Mutating an antibody Fv against a bacterial SCP2 domain

The target was an SCP2 sterol-binding domain-containing protein from a Deltaproteobacteria bacterium. The site was a largely hydrophobic stretch of helices and connecting loops, with a few charged residues around it.

Target sequence: MAEPLSVKPIFEAMPFSLNKEAVKEAAAVYQFNLSGEGGGQFVVAIKNGACTVQEGVTPAPDATISAAAADYLSVVTGAVPFGLAYINGRLKVEGDLRLVLRLGTYFAPQS

Starting Fv: VH: EVQLQESGPSLVKPSQTLSLTCSVTGDSVTIVAWNWIRKFPGNKLEYMGYILSDDIIFYNPSLESRISITRDTSKNQYYLQLNSVTTEDTATYFCARNGGFLAFVYWGQGTTLTVSS VL: QAVVTQESALTTSPGETVTLTCRSSTGAVTIFNDANWVQEKPDHLFTGLIGGTSNRLPGVPARFSGSLIGDKAALTITGAQTEDEAIYFCALAYDPLRVFGGGTKLTVL

Predicted structure:
Amino acid sequence: MAEPLSVKPIFEAMPFSLNKEAVKEAAAVYQFNLSGEGGGQFVVAIKNGACTVQEGVTPAPDATISAAAADYLSVVTGAVPFGLAYINGRLKVEGDLRLVLRLGTYFAPQS
Amino acid sequence: EVQLQESGPSLVKPSQTLSLTCSVTGDSVTIVAWNWIRKFPGNKLEYMGYILSDDIIFYNPSLESRISITRDTSKNQYYLQLNSVTTEDTATYFCARNGGFLAFVYWGQGTTLTVSS
Amino acid sequence: QAVVTQESALTTSPGETVTLTCRSSTGAVTIFNDANWVQEKPDHLFTGLIGGTSNRLPGVPARFSGSLIGDKAALTITGAQTEDEAIYFCALAYDPLRVFGGGTKLTVL
């Protein structure tokens, strides 16, 4: 039975789920550090109306998001609002929090 | 494109278990949260809970002792069980699917269940 | 448990702008309450309108917008149409329970 706890498919889908109007003037590099089963490290770059995703780390992200993989999955699927996860410490942000708050708007609900 | 259809009995006796199925067509997204909501007579809505995976499930604390939400991904179906029902559980029951980080994007047509002796 | 309060009924006319509000018993509504708006038409036809306070959901007409106004979440219909006659519910998130308001019956005459 497949385990739906992996974050990798979510990241692989991001370039194809982009709300082009919302990202028209967006430019940011995000580092994700997602711990536990099904997690990983991912770099998401948004620039010129496009999104790229690579596994690994970058030396100078504009923001870093850290969470347990299960908590991240709960947030990106709308089960748990981002703001509540953040203020309750289930999701940590380093760097520009405003860029992280805007990130959700870039990936409008076609997926 | 995405369509949700609730099904189950329309009448259940007090103290029995209510069991409902949400059948999904037109969608193969594998990582998405599914919600159960009910509407009582008098237009009152209650959020019952969600399932994201077999290991990530939330129940409204008011129902926690009686509710179970499960799924069968091979059938693309989501299930609601509510034990020990009373007439106060009479409602129209809906499944609703999130879309990305946004809640309640797609709704089923609802199924009305009456609890009566 | 938190109580979410909405106007019980509002009346508007075609072409008018109407604003529905959503208040929390626990204090001011903020972006952390993740306000959600849904429309119910006859025969239990529910349609999601707004999520995350201000994000218009797929297929929702541009006349619908969500915002925070003062201490409340708000749904604004700019240029109401007769087909907008419906019951509108808001939902607010409270770690991680979502609580629905009592609904606003909007009449368009």

All structures and binding effects here were computed rather than measured, and they may be mistaken. Antibody residues are marked VH or VL and numbered sequentially along each chain; unmarked residues belong to the target. Each step mutated the template, meaning the best design so far.

The first step combined VH Gly99Ser and VH Gly100Asn in CDR-H3, and of template and variant, the better predicted binder was the variant. VH Ser99 settled against Pro109, which glycine had only grazed. VH Asn100 gave up glycine's backbone hydrogen bond with Gly78, but lay against Phe107 and bonded to its backbone. Neighbouring VH residues also reached Val75, Leu103 and Ala108, suggesting a better-seated loop. Both mutations were kept, though this step could not divide the credit.

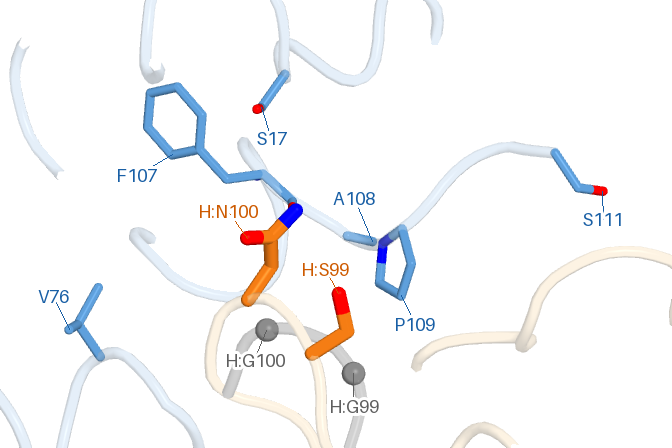
VH Gly99Ser and Gly100Asn near Phe107 and Pro109, with old side chains gray, new ones orange and target residues blue. Here and below, any dashes link polar atoms that lie close in one sampled model; the description keeps to bonds found in a majority of the models.

In the VH Asp55Arg variant, the predicted interaction was strengthened. This CDR-H2 aspartate had made no lasting contact, whereas arginine formed a salt bridge with Glu37, and the packing around Leu5 rearranged. A long, positive side chain plausibly suited this acidic neighbour better than a short, negative one. The mutation joined the template.

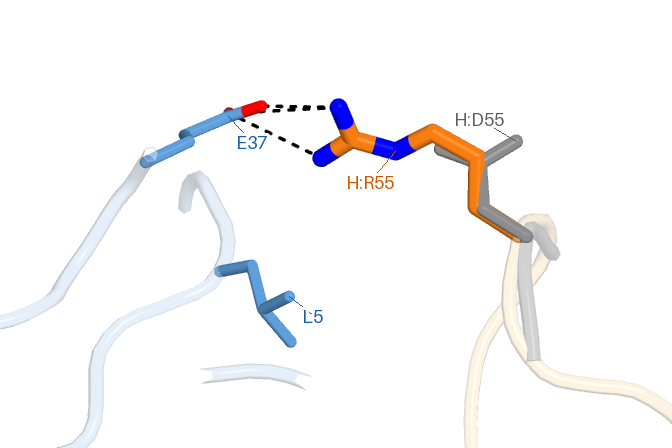
VH Asp55Arg with Leu5 and Glu37.

With VL Asp34Leu in CDR-L1, the Fv was predicted to bind far less readily. Both side chains rested against Pro81, so the contacts did not explain the drop. Aspartate may have supported the antibody's own loops in a way leucine could not, and it stayed.

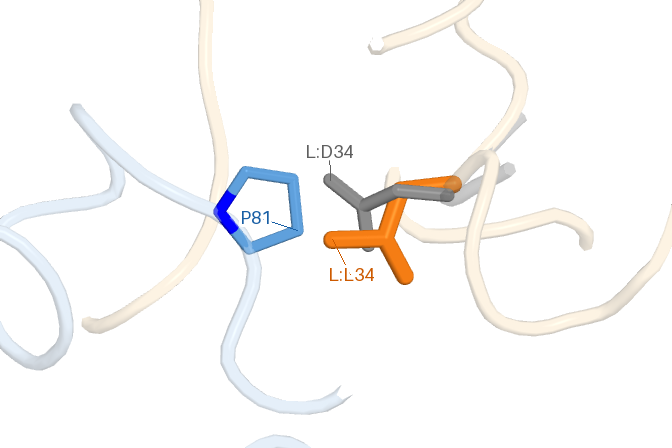
VL Asp34Leu beside Pro81.

Once VL Phe32His and VL Ala93Asn were introduced together, binding was expected to fall sharply. In the template, the CDR-L1 phenylalanine lay on Gly83 and Ile87, and the CDR-L3 alanine on Pro81. The variant could not be placed reliably on the target, so its contacts were unknown. More polar side chains may have suited this nonpolar patch poorly, but neither mutation could be blamed alone. Both were discarded.

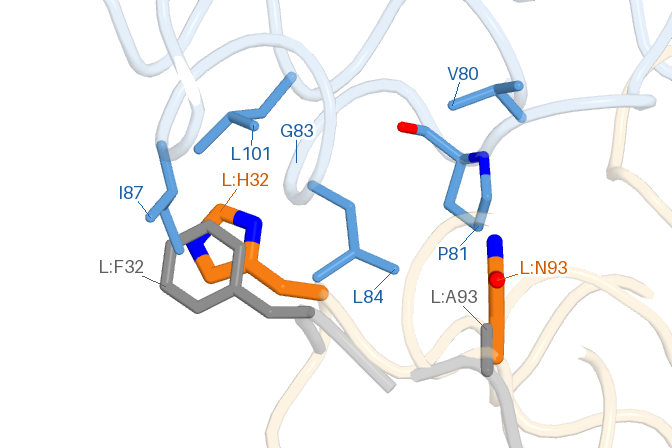
VL Phe32His and Ala93Asn laid onto the template's pose, near Pro81, Gly83 and Ile87.

Modelling VH Ile31Val in CDR-H1 suggested essentially unchanged binding. The shorter valine still touched Ile10 but no longer reached Leu73, so that second contact appeared dispensable. The template kept isoleucine.

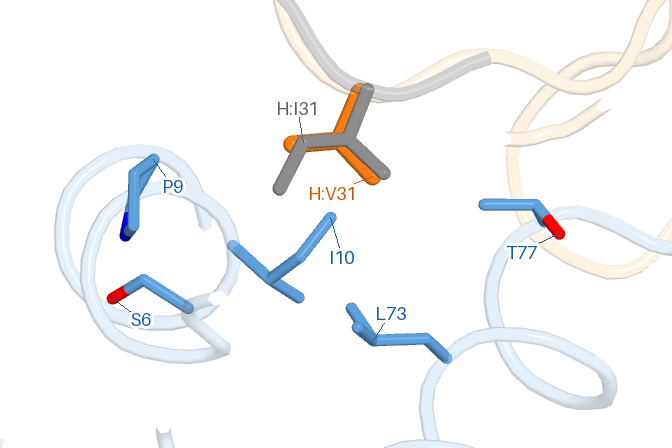
VH Ile31Val with Ile10 and Leu73.

Against the template, VL Arg98Tyr in CDR-L3 likely tied on predicted binding. Arginine had hydrogen-bonded to the Gly78 backbone, while tyrosine leaned on Pro81 instead, and a salt bridge between VL Asp95 and Arg90 disappeared. Ring packing may have offset the lost polar contacts. Arginine was retained.

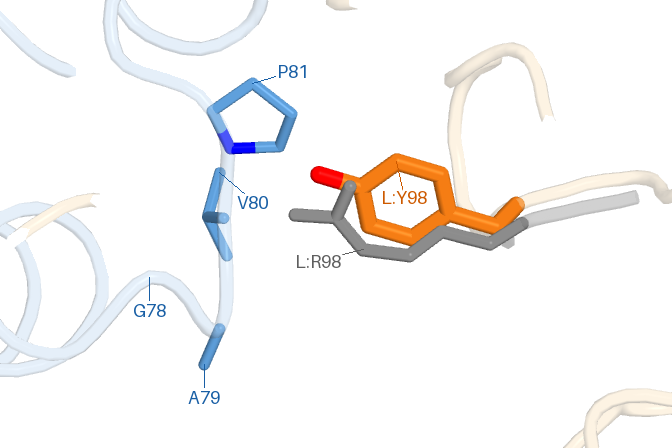
VL Arg98Tyr beside the loop from Gly78 to Pro81.

VH Asn100Gly undid part of the first step, and of the two designs, the better predicted binder was the template. Glycine recovered its backbone hydrogen bond with Gly78 but lost asparagine's bond to the Phe107 backbone. Because VH Ser99 was present in both, this comparison showed that asparagine contributed in its own right, probably by reaching toward Phe107. It stayed in the template.

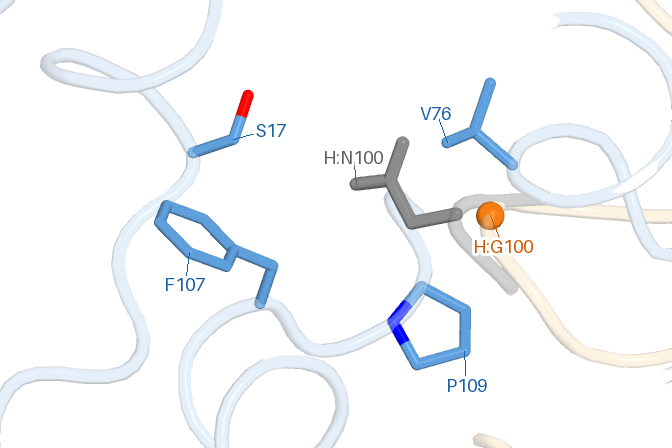
VH Asn100Gly with Val76, Phe107 and Pro109.

In the VL Ile31Val variant, the modelled interaction was preserved. Neither side chain at this CDR-L1 position held a steady contact with the target, so removing one carbon presumably cost little. The template was unchanged.

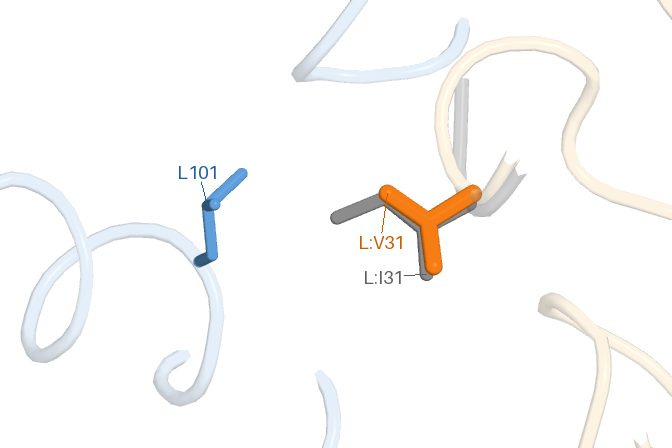
VL Ile31Val with Leu101.

Carrying VL Tyr94Met in CDR-L3, the Fv was predicted to bind about as before. Tyrosine had only brushed Leu84, and methionine found no stable partner. VL Arg98 gained a hydrogen bond to the Ala79 backbone, while the salt bridge from VL Asp95 to Arg90 again vanished without evident net cost. The mutation was not adopted.

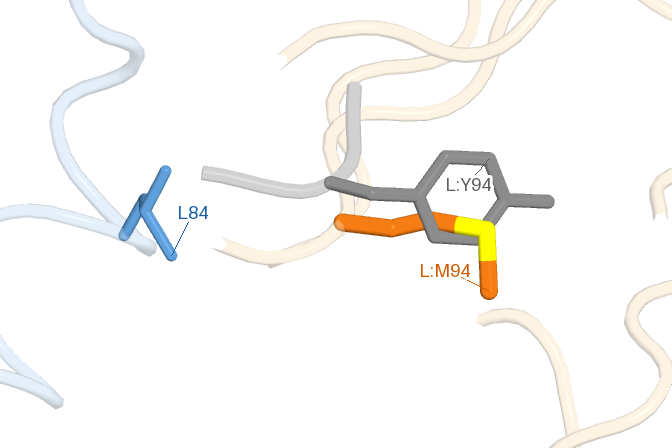
VL Tyr94Met with Leu84.

With VH Phe101Ile in CDR-H3, binding was expected to decrease. Phenylalanine had nestled among the helical residues Val75, Val76, Gly104 and Phe107, while its backbone hydrogen-bonded with Val76. Isoleucine still touched Val76 and Gly104 but lost the rest, including that bond. Hydrophobicity alone seemed insufficient: a short, branched side chain probably could not fill the space as a flat ring did. Phenylalanine remained.

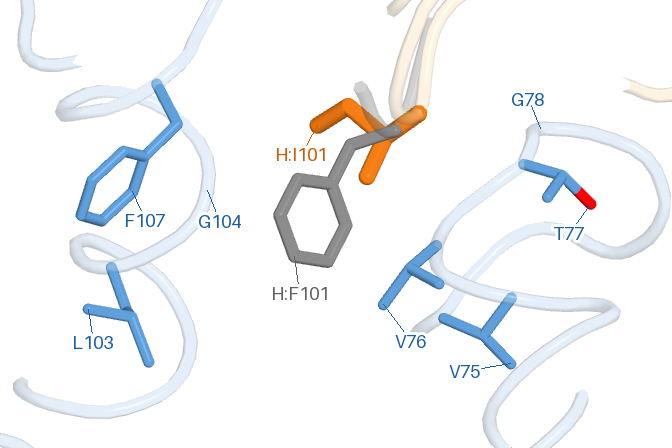
VH Phe101Ile among Val75, Val76, Gly104 and Phe107.

Calculations on VH Thr30Ile in CDR-H1 pointed to similar binding. Threonine had skimmed Pro9, and isoleucine merely skimmed Glu3. At this fringe of the interface, a greasier side chain apparently had little to bury itself against, and threonine was kept.

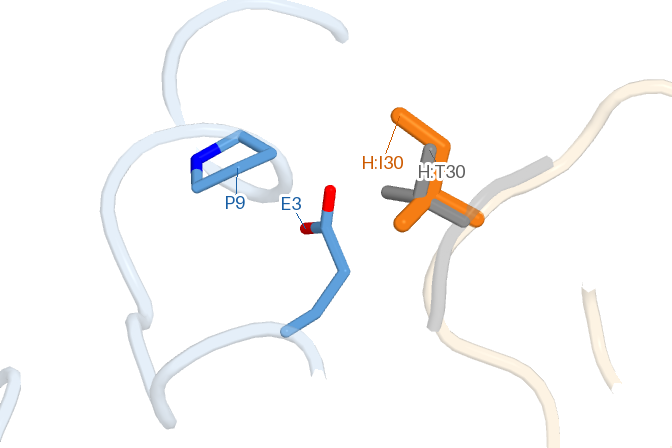
VH Thr30Ile with Glu3 and Pro9.

Set against the template, VH Ile56Leu in CDR-H2 was a predicted draw. Leucine kept isoleucine's contacts with Leu5 and Ala70 and added Leu73. This hydrophobic patch seemed to accept either shape, and the extra contact brought no clear benefit. Isoleucine stayed.

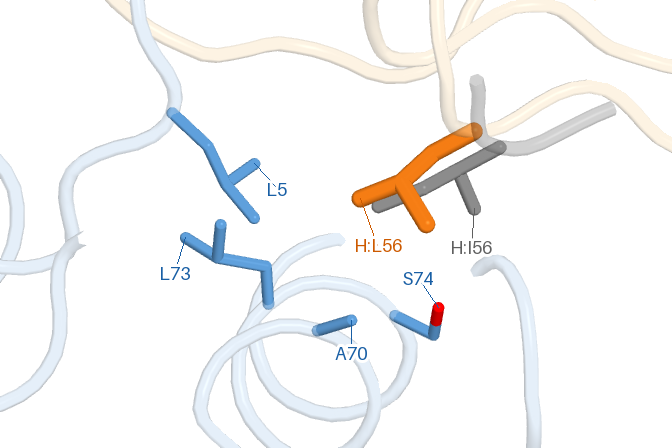
VH Ile56Leu with Leu5, Ala70 and Leu73.

The next step paired VH Ile31Leu with VH Phe101Tyr, and neither template nor variant emerged as the better predicted binder. Leucine held Ile10 and Leu73 and added Pro9. Tyrosine preserved phenylalanine's packing and the backbone bond with Val76, and also touched Leu103. This fitted a preference for an aromatic ring at VH 101, although opposing effects of the two mutations could not be excluded. Neither was carried forward.

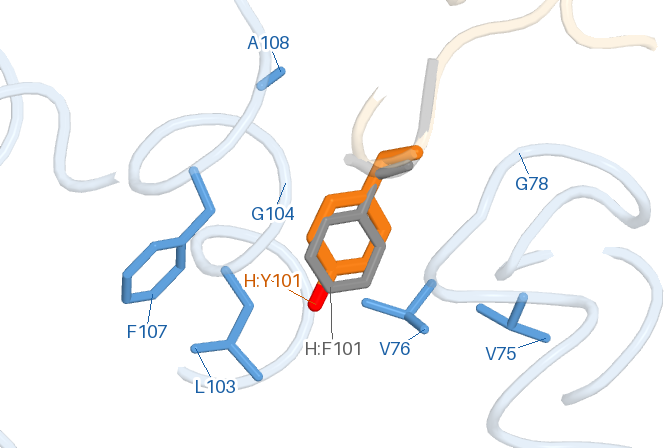
VH Phe101Tyr among Val75, Val76, Leu103, Gly104 and Phe107.

In the VH Asn100Met variant, the computed interaction grew stronger. Asparagine's hydrogen bond to the Phe107 backbone gave way to methionine packing against Met14, Val76 and Phe107. Elsewhere, VH Ala33 gained a backbone hydrogen bond with Thr77 and a contact with Ala79, and VH Leu52 reached Ser74. Methionine thus outranked asparagine, which had outranked glycine, suggesting that this hollow rewarded being filled, especially by a flexible, nonpolar side chain. The variant became the template.

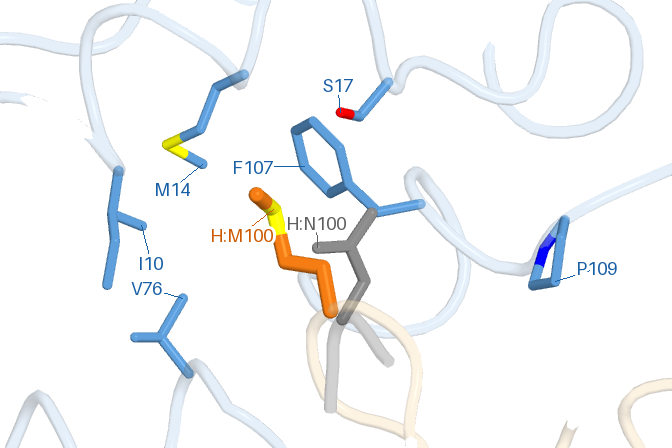
VH Asn100Met with Met14, Val76 and Phe107.

Given VH Leu52Ile and VH Ser99Phe together, the Fv was predicted to bind much as before. In CDR-H2, isoleucine kept Ser74 and Thr77 but lost Leu73. In CDR-H3, phenylalanine extended serine's contact with Pro109 to Phe107 and Ala108, while VH Ala33 lost its hold on Thr77 and Ala79. Gains and losses may have cancelled, and neither mutation was kept.

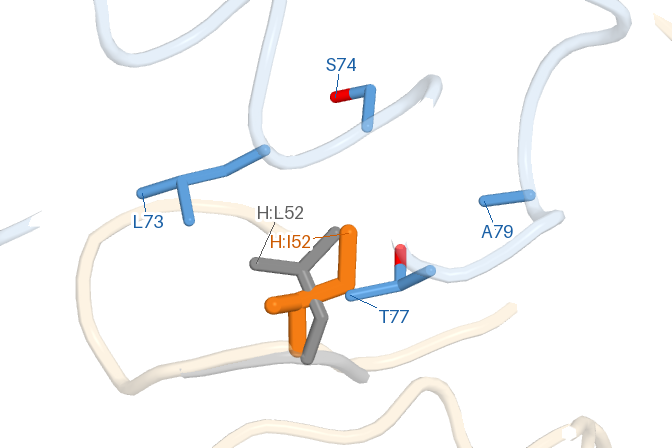
VH Leu52Ile with Leu73, Ser74 and Thr77.

Once VH Ala33Phe was placed in CDR-H1, binding was expected to drop steeply. The ring touched Thr77 and Ala79, but alanine's backbone hydrogen bond with Thr77 was gone, as was the contact between VH Leu52 and Ser74. The bulk probably kept the two backbones from approaching closely. Alanine was retained.

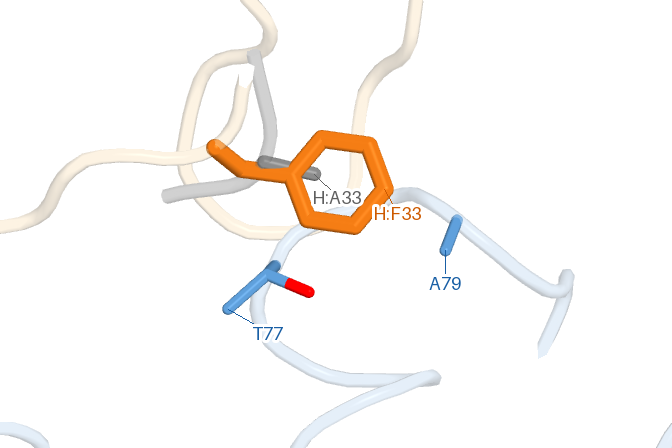
VH Ala33Phe with Thr77 and Ala79.

The best design overall was therefore the template established by VH Asn100Met. It differed from the start by VH Asp55Arg, Gly99Ser and Gly100Met, had a confidently modelled interface, and was predicted to bind far better.

Final Fv: VH: EVQLQESGPSLVKPSQTLSLTCSVTGDSVTIVAWNWIRKFPGNKLEYMGYILSDRIIFYNPSLESRISITRDTSKNQYYLQLNSVTTEDTATYFCARNSMFLAFVYWGQGTTLTVSS VL: QAVVTQESALTTSPGETVTLTCRSSTGAVTIFNDANWVQEKPDHLFTGLIGGTSNRLPGVPARFSGSLIGDKAALTITGAQTEDEAIYFCALAYDPLRVFGGGTKLTVL

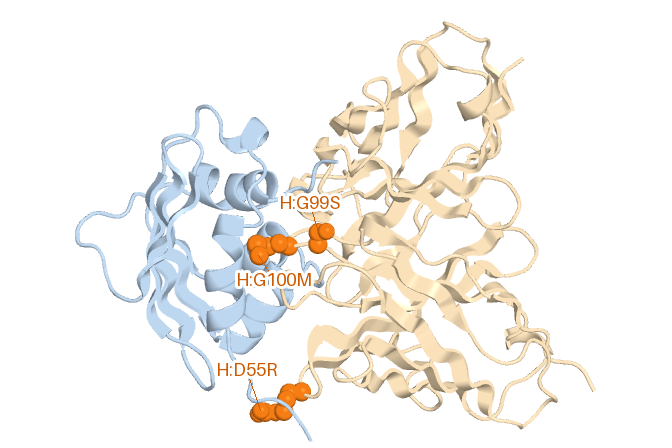
The final complex, with the target pale blue, the Fv pale orange and side chains that differ from the start as orange spheres.

For this target, the predictions favored a hydrophobic centre supplied by CDR-H3: a long, nonpolar side chain at VH 100 against Met14, Val76 and Phe107, and an aromatic ring at VH 101 among Val75, Val76 and Gly104. Hydrogen bonds from VH Ala33, Asn98 and Phe101 to the backbone of Val76 through Gly78 accompanied this packing, and VH 33 appeared to need a small residue. They also favored a positive charge at VH 55 facing Glu37, and keeping VL Asp34 and the nonpolar pair VL Phe32 and Ala93 over the patch from Pro81 to Ile87.

Conservative hydrophobic swaps at VH 31 and 56, and the mutations tried at VH 30 and VL 31, 94 and 98, made little predicted difference. The changes to avoid, on these predictions, were bulk at VH 33, glycine at VH 100, loss of the ring at VH 101, leucine at VL 34, and polar replacements at VL 32 and 93 together.